# Substitutions in an antibody Fv directed at a Vibrio DUF2384 domain-containing protein

The target is a DUF2384 domain-containing protein from Vibrio, possibly a single domain of it: MDKTKQNATELLTQWGASAAQIESIFHLDSDDSLQTRVNLLFSISDCLHLLYRDENTRNRYMLAKNNGPYFEGRKPLEIIASGKMEDLTEVHARIRMMVCI

The starting Fv, numbered sequentially along each chain, is: VH: DVQLVESGGGLVQPGGSRKLSCAASGFTIDDSDFHWVRQAPEMGLEWVAYISGILDPKYYGDTVKGRFTISRDNPKNTLFLQMTSLRSEDTAMYYCARVEFSVSDRYSLRAYWGQGTSVTVSS VL: NIMLTQSPSSLAVSAGERVTMSCKSTQSLSQLYGGRNLLAWYQQKPGQSPKLLIYWASTRYSGVPDRFTGSGSGTDFTLTINSVQPEDLAVYYCHQSYDGHTFGGGTKLEIK

Computed backbone of the complex, before any changes:
């Protein structure tokens, strides 16, 4: 799948993101940030494919409350919807650490 | 063909500093995730540090937080562990490790560990 | 912090015997609704670096002999060696990646 803004938007919709959340996640000051954000979103998706065989569970992960130490009961989707690169990077790294054994 | 080789260990005084290297061959470390894991003599394994391949977020085990720094130099294809304020309990064999997964190869995992480099913290 | 407790701490068996060792986690290592159990097993032979045997509780790593079997879910996990070979002399560690990274204390396997 091409790593485009359009395909990343479809991914976020599958995770249950609202139009406002999607707009916030892609809120950019430059084009350089857009492709990095898209790459991080697809990397999260790849990690979720490794963690969950069931598509419905994969699509719910980002929208479900997460009680891990970093997440502290927050939904990963709400964290990345801040639009801050550090939030997207942190959520990505926390998920990716689970597959890095 | 894929290989990780640690170096830079040796004897160091308490309170001293040491920079370990992990040289990669057979692949480029760009965008790859890495760990440092250590093992004190006659003891079990302890996770030390992690660096993400994207924008380099870094995480540390509680016992080394604030004293150790993981970093990478992509042009040199080398990962580093900078250790400072060393204590006797930091005496260990230090391993670098990479776990690779491939979306195109049925989400297969490949685990790569180096041979380790020994650090001894002693007066 | 997730702690992993391995038992027994050591055991000795004759070649050809079946060996079972345990790893227990203080917290569940699985996500609800069929997520992977994020537990791995490593083998460390004397003088060598650790080698991955099993990941996701029960998936054998490439090249690992069929005699190695991982099982369990949630908080209770087992590594079984169905017919122990002399080259299986090692310390076996379980490892979790569900929240941070933690290794168990190890089980030392000796061959009589």
């Amino acid at each position: 799948m091409d790593k485009t803004k359009q395909n990343a938007t479809e991914l976020l919709t599958q995770w249950g993101a609202s139009a406002a959340q999607i707009e916030s996640i892609f809120h950019l000051d430059s084009d350089d940030s857009l492709q990095t954000r898209v790459n991080l979103l697809f990397s999260i998706s790849d990690c979720l494919h490794l963690l969950y065989r069931d598509e419905n569970t994969r699509n719910r992960y980002m929208l479900a409350k997460n009680n891990g130490p970093y997440f502290e009961g927050r939904k990963p989707l709400e964290i990345i919807a801040s639009g801050k690169m550090e939030d997207l990077t942190e959520v990505h790294a926390r998920i990716r650490m689970m597959v890095c054994i | 063909d894929v290989q990780l080789v640690e170096s830079g260990g040796g004897l160091v005084q308490p309170g001293g500093s040491r920079k370990l290297s992990c040289a990669a061959s057979g692949f480029t470390i760009d965008d790859s995730d890495f760990h440092w894991v250590r093992q004190a003599p006659e003891m079990g394994l302890e996770w030390v540090a992690y660096i993400s391949g994207i924008l380099d977020p870094k995480y540390y085990g509680d016992t080394v937080k604030g004293r150790f720094t993981i970093s990478r130099d992509n042009p040199k294809n080398t990962l580093f562990l900078q250790m400072t304020s060393l204590r006797s309990e930091d005496t260990a064999m230090y391993y670098c490790a990479r776990v690779e997964f491939s979306v195109s190869d049925r989400y297969s995992l490949r685990a790569y560990w180096g041979q380790g480099t020994s650090v001894t913290v002693s007066s | 912090n997730i702690m992993l407790t391995q038992s027994p701490s050591s055991l000795a068996v004759s070649a050809g015997e079946r060996v079972t060792m345990s790893c227990k986690s203080t917290q569940s290592l699985s996500q609800l609704y069929g997520g992977r159990n994020l537990l791995a097993w490593y083998q460390q032979k004397p003088g060598q670096s650790p080698k991955l045997l099993i990941y996701w509780a029960s998936t054998r790593y490439s090249g690992v002999p069929d005699r190695f079997t991982g099982s369990g879910s949630g908080t209770d996990f087992t590594l079984t060696i169905n017919s122990v070979q002399p080259e299986d002399l090692a310390v076996y560690y379980c490892h979790q990646s569900y929240d941070g990274h933690t290794f168990g204390g190890g089980t030392k396997l000796e061959i009589k």

All structures and binding outcomes here are computed predictions, and none has been measured.

## Step 1: heavy-chain isoleucine 54 to leucine and valine 99 to phenylalanine

Heavy-chain Ile54 rests against target Leu40 and His92, and heavy-chain Val99 against the target's last residues, Cys100 and Ile101. In the prediction, the pair of substitutions appears to be neutral, so the starting design remains the template, the best design so far. Both new side chains keep the same partners, suggesting that these sites tolerate other hydrophobic shapes.

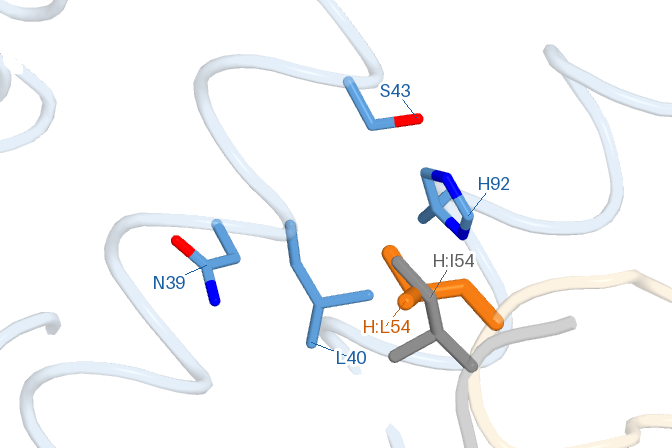
Heavy-chain isoleucine 54 to leucine, with the old side chain gray, the new one orange, and target Asn39, Leu40, Ser43 and His92 blue. These views use one predicted model apiece and draw its polar contacts as dashes; the text counts only contacts that most of the models share.

## Step 2: heavy-chain aspartate 31 to asparagine and light-chain tyrosine 61 to aspartate

Heavy-chain Asp31 grazes target Arg96, while light-chain Tyr61 has no lasting contact with the target. With these substitutions, the variant is predicted to outperform the template, and both are carried forward.

The backbone of the new asparagine hydrogen-bonds to target Arg96, and heavy-chain Val103 reaches target Leu50. The new aspartate stays clear of the target. A small settling of the heavy-chain loops may explain the gain, but neither substitution can be credited alone.

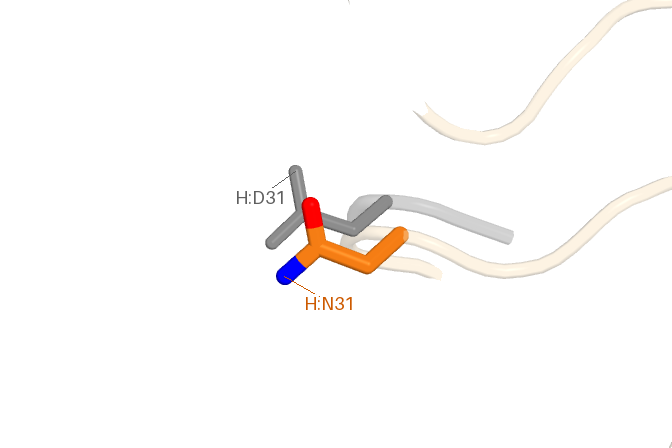
Heavy-chain aspartate 31 to asparagine, with no target residue near enough to be drawn.

## Step 3: heavy-chain leucine 109 to proline and light-chain arginine 36 to alanine

Heavy-chain Leu109 contacts target Ile101. Light-chain Arg36 hydrogen-bonds to the backbone of target Leu50 and Leu51 and lies against Leu51 and the like-charged Arg53. The computed outcome is a loss of binding, and the template stands.

Alanine keeps the backbone-to-backbone bond with target Leu51 but loses the bond to Leu50, and proline only brushes target Val99 and Ile101. These losses probably outweigh any relief of charge repulsion.

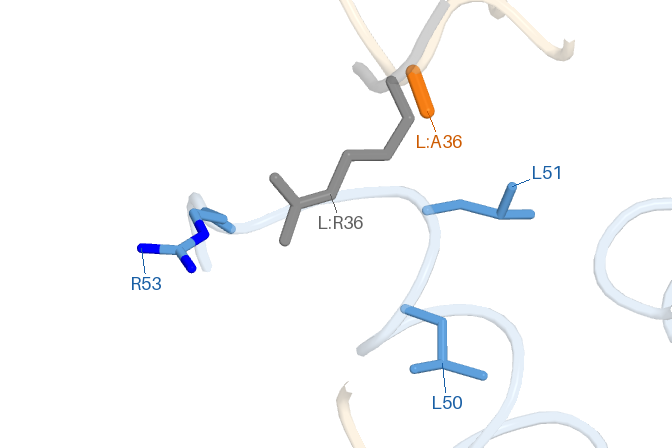
Light-chain arginine 36 to alanine, beside target Leu50, Leu51 and Arg53.

## Step 4: heavy-chain aspartate 33 to serine and serine 52 to glutamine

Heavy-chain Asp33 forms a salt bridge with target Arg96 and touches Cys100, while heavy-chain Ser52 scarcely reaches target His92 and Arg96. On this prediction, the substitutions would make binding much weaker, and neither is kept.

Glutamine fits against target His92, Ala93 and Arg96, but the short, neutral serine cannot maintain the salt bridge. Leaving the target arginine without its countercharge is a likely cost, though crowding by glutamine may contribute.

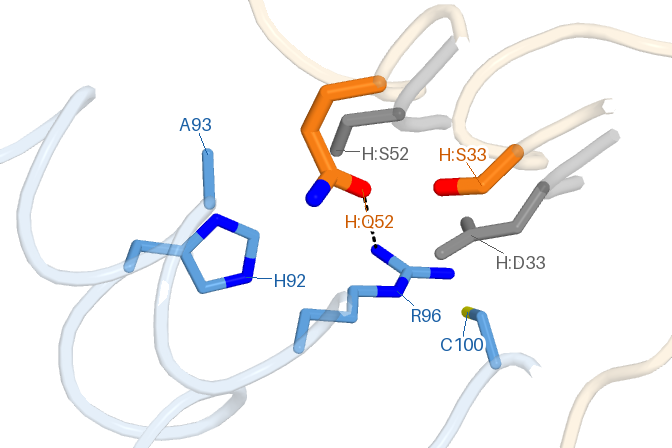
Heavy-chain serine 52 to glutamine and aspartate 33 to serine, with target His92, Ala93, Arg96 and Cys100.

## Step 5: heavy-chain tyrosine 50 to phenylalanine and tyrosine 59 to leucine

Heavy-chain Tyr50 covers target Met97 and Cys100. Heavy-chain Tyr59 hydrogen-bonds to target Glu90 and lies along Ala93, Arg94 and Met97. As modelled, replacing both appears to compromise binding, so the template is unchanged.

Leucine gives up target Glu90, and phenylalanine trades target Cys100 for Ala93. This helix seems to suit tyrosine, which offers both a broad ring and a hydrogen-bonding hydroxyl.

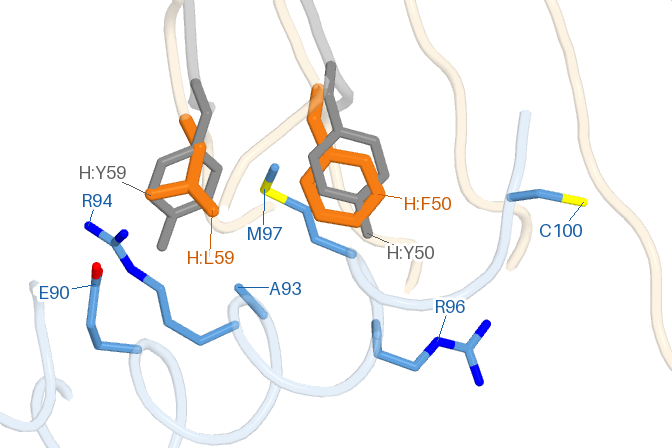
Heavy-chain tyrosine 59 to leucine and tyrosine 50 to phenylalanine, with target Glu90, Ala93, Arg94, Arg96, Met97 and Cys100.

## Step 6: heavy-chain leucine 55 to aspartate and light-chain glutamine 31 to alanine

Heavy-chain Leu55 touches target Thr89, and light-chain Gln31 hydrogen-bonds to target Tyr52. With both replaced, the variant is expected to roughly match the template, which is retained.

Aspartate only skims target Thr36 and Leu40. Alanine still touches target Tyr52, which now bonds to the backbone of light-chain Leu32, perhaps compensating for the missing amide.

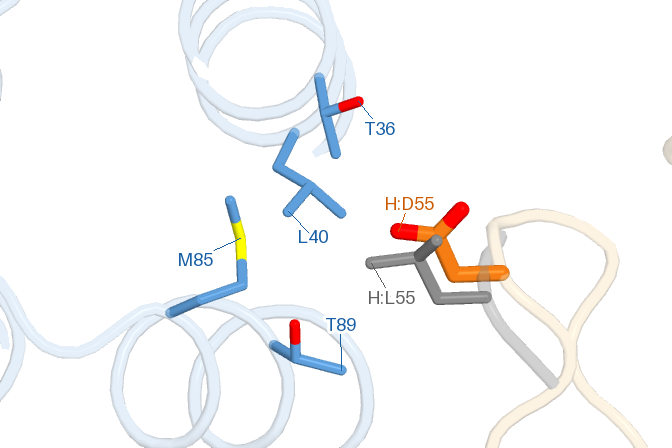
Heavy-chain leucine 55 to aspartate, near target Thr36, Leu40, Met85 and Thr89.

## Step 7: heavy-chain tyrosine 59 to alanine and phenylalanine 101 to valine

Heavy-chain Tyr59 spans the target helix from Glu90 to Met97, and heavy-chain Phe101 sits among target Leu50, Arg96 and Val99. The predicted result is a loss of binding, and the pair is dropped.

Alanine reaches only target Met97, valine misses target Val99, and heavy-chain His35 loses its bond to the backbone of target Cys100. The smaller side chains probably leave surface uncovered that the rings bury.

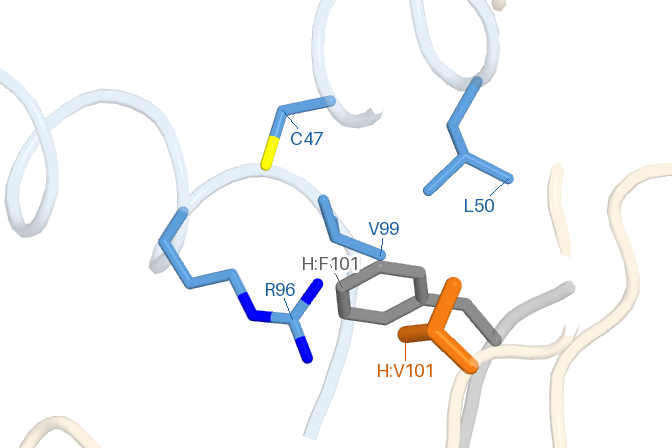
Heavy-chain phenylalanine 101 to valine, among target Cys47, Leu50, Arg96 and Val99.

## Step 8: heavy-chain tyrosine 59 to aspartate and light-chain leucine 38 to glutamine

Heavy-chain Tyr59 bonds to target Glu90 and covers the adjoining helix, while light-chain Leu38 meets target Leu51 and Met98. By this calculation, the substitutions would make binding far weaker, so the template stays.

Aspartate retains only target Met97 and puts a negative charge in the vicinity of Glu90. Glutamine exchanges its nonpolar contacts for a bond to the backbone of target Met98. Polar groups seem to be poor replacements for this hydrophobic packing, though their separate costs are unknown.

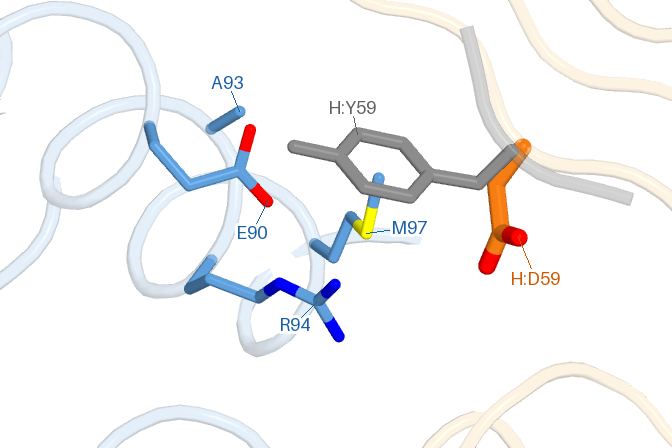
Heavy-chain tyrosine 59 to aspartate, with target Glu90, Ala93, Arg94 and Met97.

## Step 9: heavy-chain tyrosine 50 to tryptophan and phenylalanine 101 to aspartate

Heavy-chain Tyr50 touches target Met97 and Cys100, and heavy-chain Phe101 touches target Leu50, Arg96 and Val99. In the model, the pair appears to impair binding and is not adopted.

Tryptophan adds contact with target Ala93 and Arg96, and aspartate forms a salt bridge with that arginine. However, the phenyl ring's packing disappears, and heavy-chain Val103 leaves target Asp46 and Leu50. The new ion pair plausibly fails to repay the lost nonpolar contact.

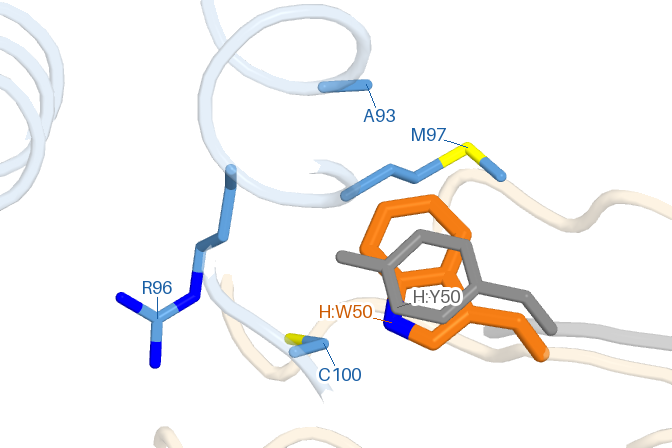
Heavy-chain tyrosine 50 to tryptophan, beside target Ala93, Arg96, Met97 and Cys100.

## Step 10: heavy-chain leucine 109 to valine and light-chain tyrosine 33 to leucine

Heavy-chain Leu109 leans on target Ile101, and light-chain Tyr33 makes marginal contact with target Thr57. If both are replaced, the template is predicted to be surpassed, and this variant takes its place.

Valine preserves the contact with target Ile101. The new leucine's backbone bonds to target Thr57, and light-chain Leu32 gains target Tyr61, although light-chain Gln31 loses its side-chain bond to target Tyr52. The first light-chain loop may sit better, but valine could also contribute.

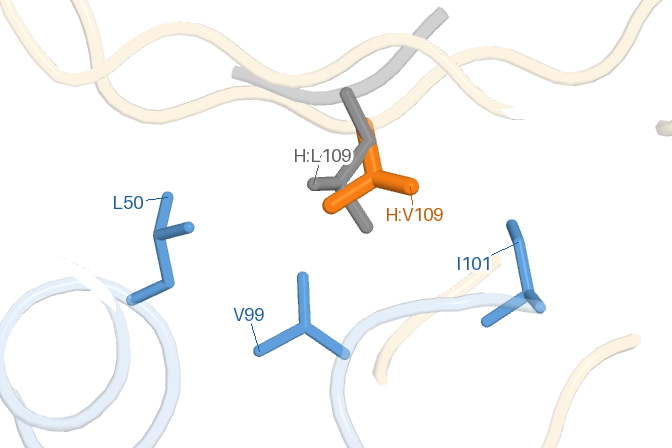
Heavy-chain leucine 109 to valine, with target Leu50, Val99 and Ile101.

## Step 11: heavy-chain phenylalanine 101 to glycine and light-chain serine 97 to methionine

Heavy-chain Phe101 nestles among target Leu50, Arg96 and Val99, and light-chain Ser97 hydrogen-bonds to the backbone of target Met98. The computed outcome is a large loss of binding, leaving the template in place.

Glycine hardly meets the target, and methionine touches target Met98 and Cys100 without serine's bond. The Fv shifts on the target, and heavy-chain Asp33 and His35 lose target Cys100. A cavity at one site and extra bulk at the other may together unseat it.

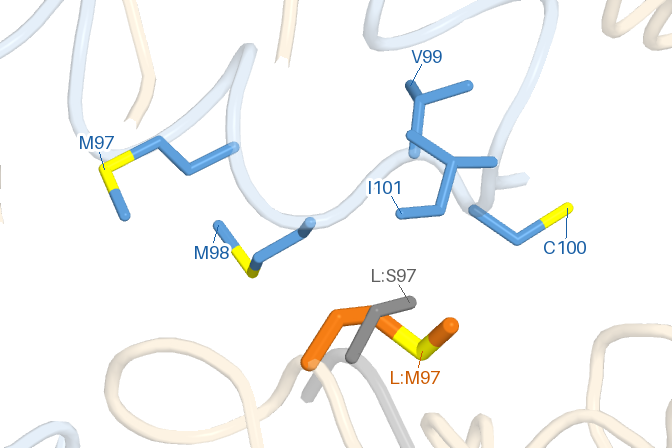
Light-chain serine 97 to methionine, with target Met97 through Ile101.

## Step 12: heavy-chain histidine 35 to methionine and light-chain aspartate 99 to valine

Heavy-chain His35 touches target Cys100 and bonds to its backbone, while light-chain Asp99 contacts target Pro69. On this prediction, binding would be little different, and neither substitution is kept.

Valine still meets target Pro69, whereas methionine loses the bond and just grazes target Ile101. That bond may be dispensable, or offset by new contacts from light-chain Gln31 to target Leu51 and Tyr52.

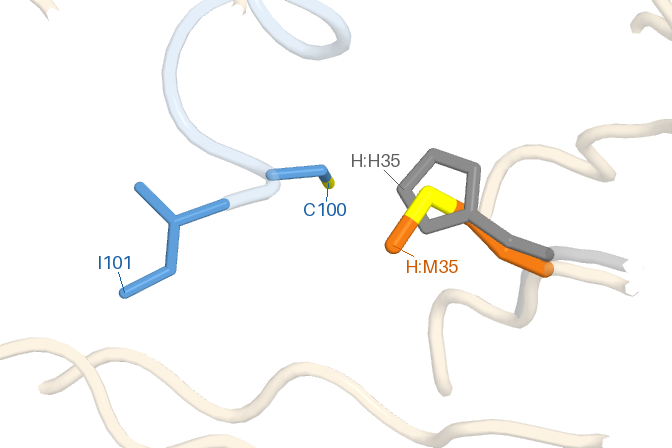
Heavy-chain histidine 35 to methionine, near target Cys100 and Ile101.

## Step 13: heavy-chain serine 102 to tyrosine and light-chain aspartate 99 to valine

Heavy-chain Ser102 brushes target Leu50, and light-chain Asp99 rests on target Pro69. As computed, the pair appears to be neutral, and the template holds. Tyrosine engages the target no more than serine does, and valine keeps the proline contact, so neither position seems very selective.

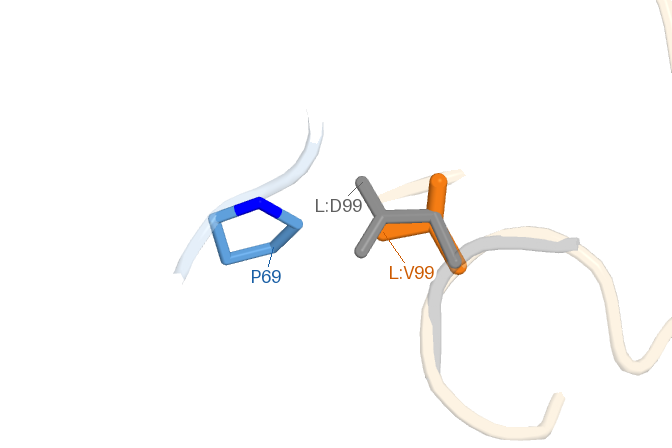
Light-chain aspartate 99 to valine, beside target Pro69.

## Step 14: heavy-chain serine 52 to tryptophan and tyrosine 107 to tryptophan

Heavy-chain Ser52 lightly touches target Arg96, and heavy-chain Tyr107 lies against target His49 and Leu50. If both become tryptophan, the template is expected to remain the better binder, so it is kept.

The new heavy-chain Trp52 contacts target Leu40, His92 and Arg96, and heavy-chain Trp107 adds target Asp46. Meanwhile, heavy-chain His35 loses target Cys100, and heavy-chain Ile54 loses target His92. The larger rings may gain their contacts by displacing neighbours.

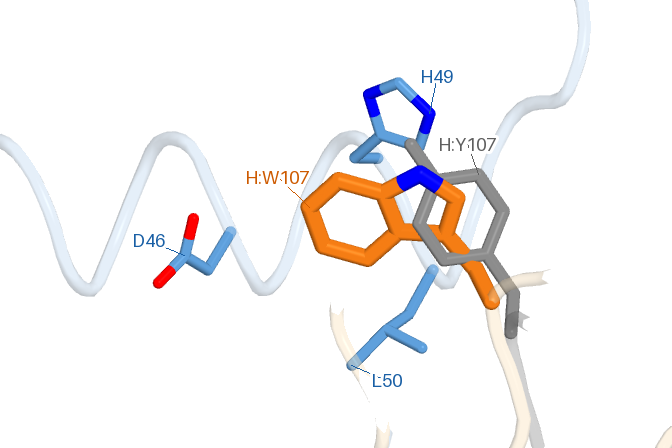
Heavy-chain tyrosine 107 to tryptophan, with target Asp46, His49 and Leu50.

## Step 15: light-chain glutamine 31 to alanine and tyrosine 98 to arginine

In this template, light-chain Gln31 bonds to target Asn66 and, through its backbone, to target Tyr52. Light-chain Tyr98 contacts target Met98. The predicted outcome is a gain in binding, and both substitutions enter the template.

Alanine rests on target Tyr52, while light-chain Leu32 takes over the backbone bond and reaches target Asn66. The smaller residue may let the loop settle, yet a similar rearrangement brings no net gain in step 6. Arginine scarcely reaches target Met98, so the contacts do not fully explain the result.

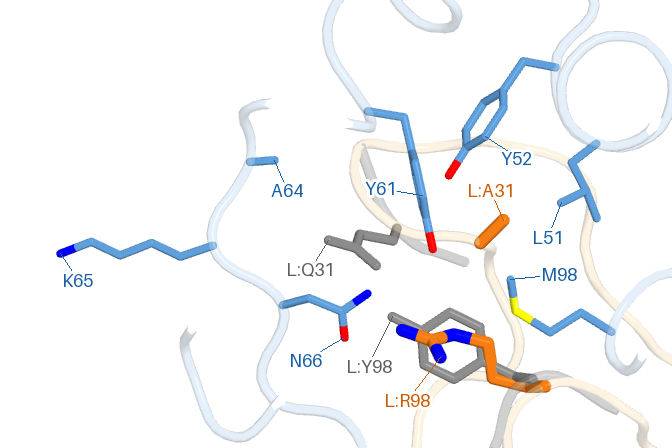
Light-chain glutamine 31 to alanine and tyrosine 98 to arginine, with target residues including Tyr52, Tyr61, Asn66 and Met98.

## Step 16: light-chain glycine 35 to alanine and arginine 36 to phenylalanine

Light-chain Gly35 skims target Leu51 and Tyr52, and light-chain Arg36 bonds to the backbone of target Leu50 and Leu51. On this prediction, the substitutions would make binding much weaker, and the template is retained.

Alanine contacts target Tyr52 and phenylalanine lies against target Leu51 and Arg53, but the arginine's hydrogen bonds are gone. As in step 3, losing the hold on the target backbone is a likely cause, and replacing the flexible glycine may also strain the loop.

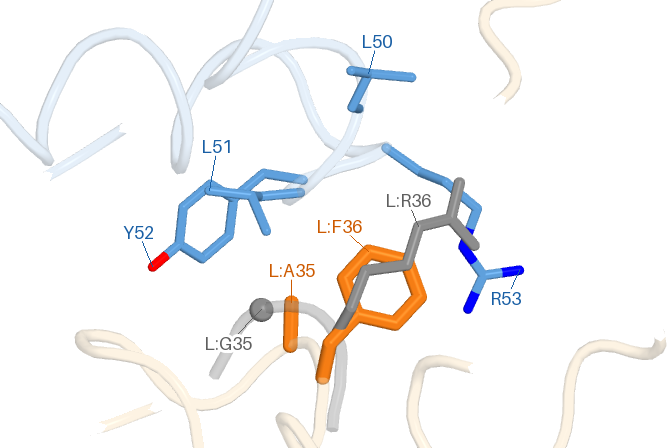
Light-chain arginine 36 to phenylalanine and glycine 35 to alanine, with target Leu50 through Arg53.

## The resulting design

The best design overall is the template from step 15: VH: DVQLVESGGGLVQPGGSRKLSCAASGFTIDNSDFHWVRQAPEMGLEWVAYISGILDPKYYGDTVKGRFTISRDNPKNTLFLQMTSLRSEDTAMYYCARVEFSVSDRYSVRAYWGQGTSVTVSS VL: NIMLTQSPSSLAVSAGERVTMSCKSTQSLSALLGGRNLLAWYQQKPGQSPKLLIYWASTRDSGVPDRFTGSGSGTDFTLTINSVQPEDLAVYYCHQSRDGHTFGGGTKLEIK

Its heavy chain carries Asn31 and Val109, and its light chain carries Ala31, Leu33, Asp61 and Arg98. It is predicted to bind far better than the starting Fv, and its interface is modelled with confidence.

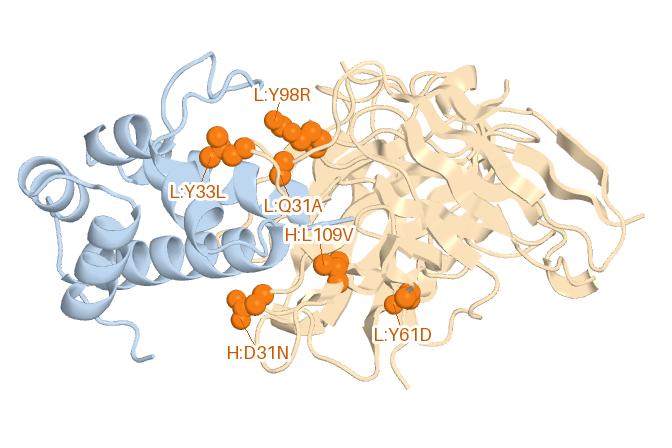
The final complex, with the target pale blue, the Fv pale orange, and side chains that differ from the start as orange spheres.

## What the target wants from a binder

Because the substitutions come in pairs, preferences at single positions are inferences. Along the target's last helix and tail, the predictions favor an acidic side chain at heavy-chain 33 to pair with target Arg96, and tyrosines at heavy-chain 50 and 59 to cover target Met97, with the latter also bonding to Glu90. They favor an aromatic ring at heavy-chain 101 between target Leu50 and Val99, and an aliphatic residue such as valine at heavy-chain 109 against target Ile101.

On the light chain, they favor Arg36 and Ser97 for hydrogen bonds to the target backbone, and the hydrophobic Leu38 to bridge target Leu51 and Met98. The predicted gains leave this core intact and come with changes mostly at its edges, including smaller nonpolar residues at light-chain 31 and 33.

The predictions disfavor shrinking the central aromatic residues or making them acidic, and adding bulk at heavy-chain 52 or light-chain 97. They also disfavor removing light-chain Arg36, even though it sits beside a like charge.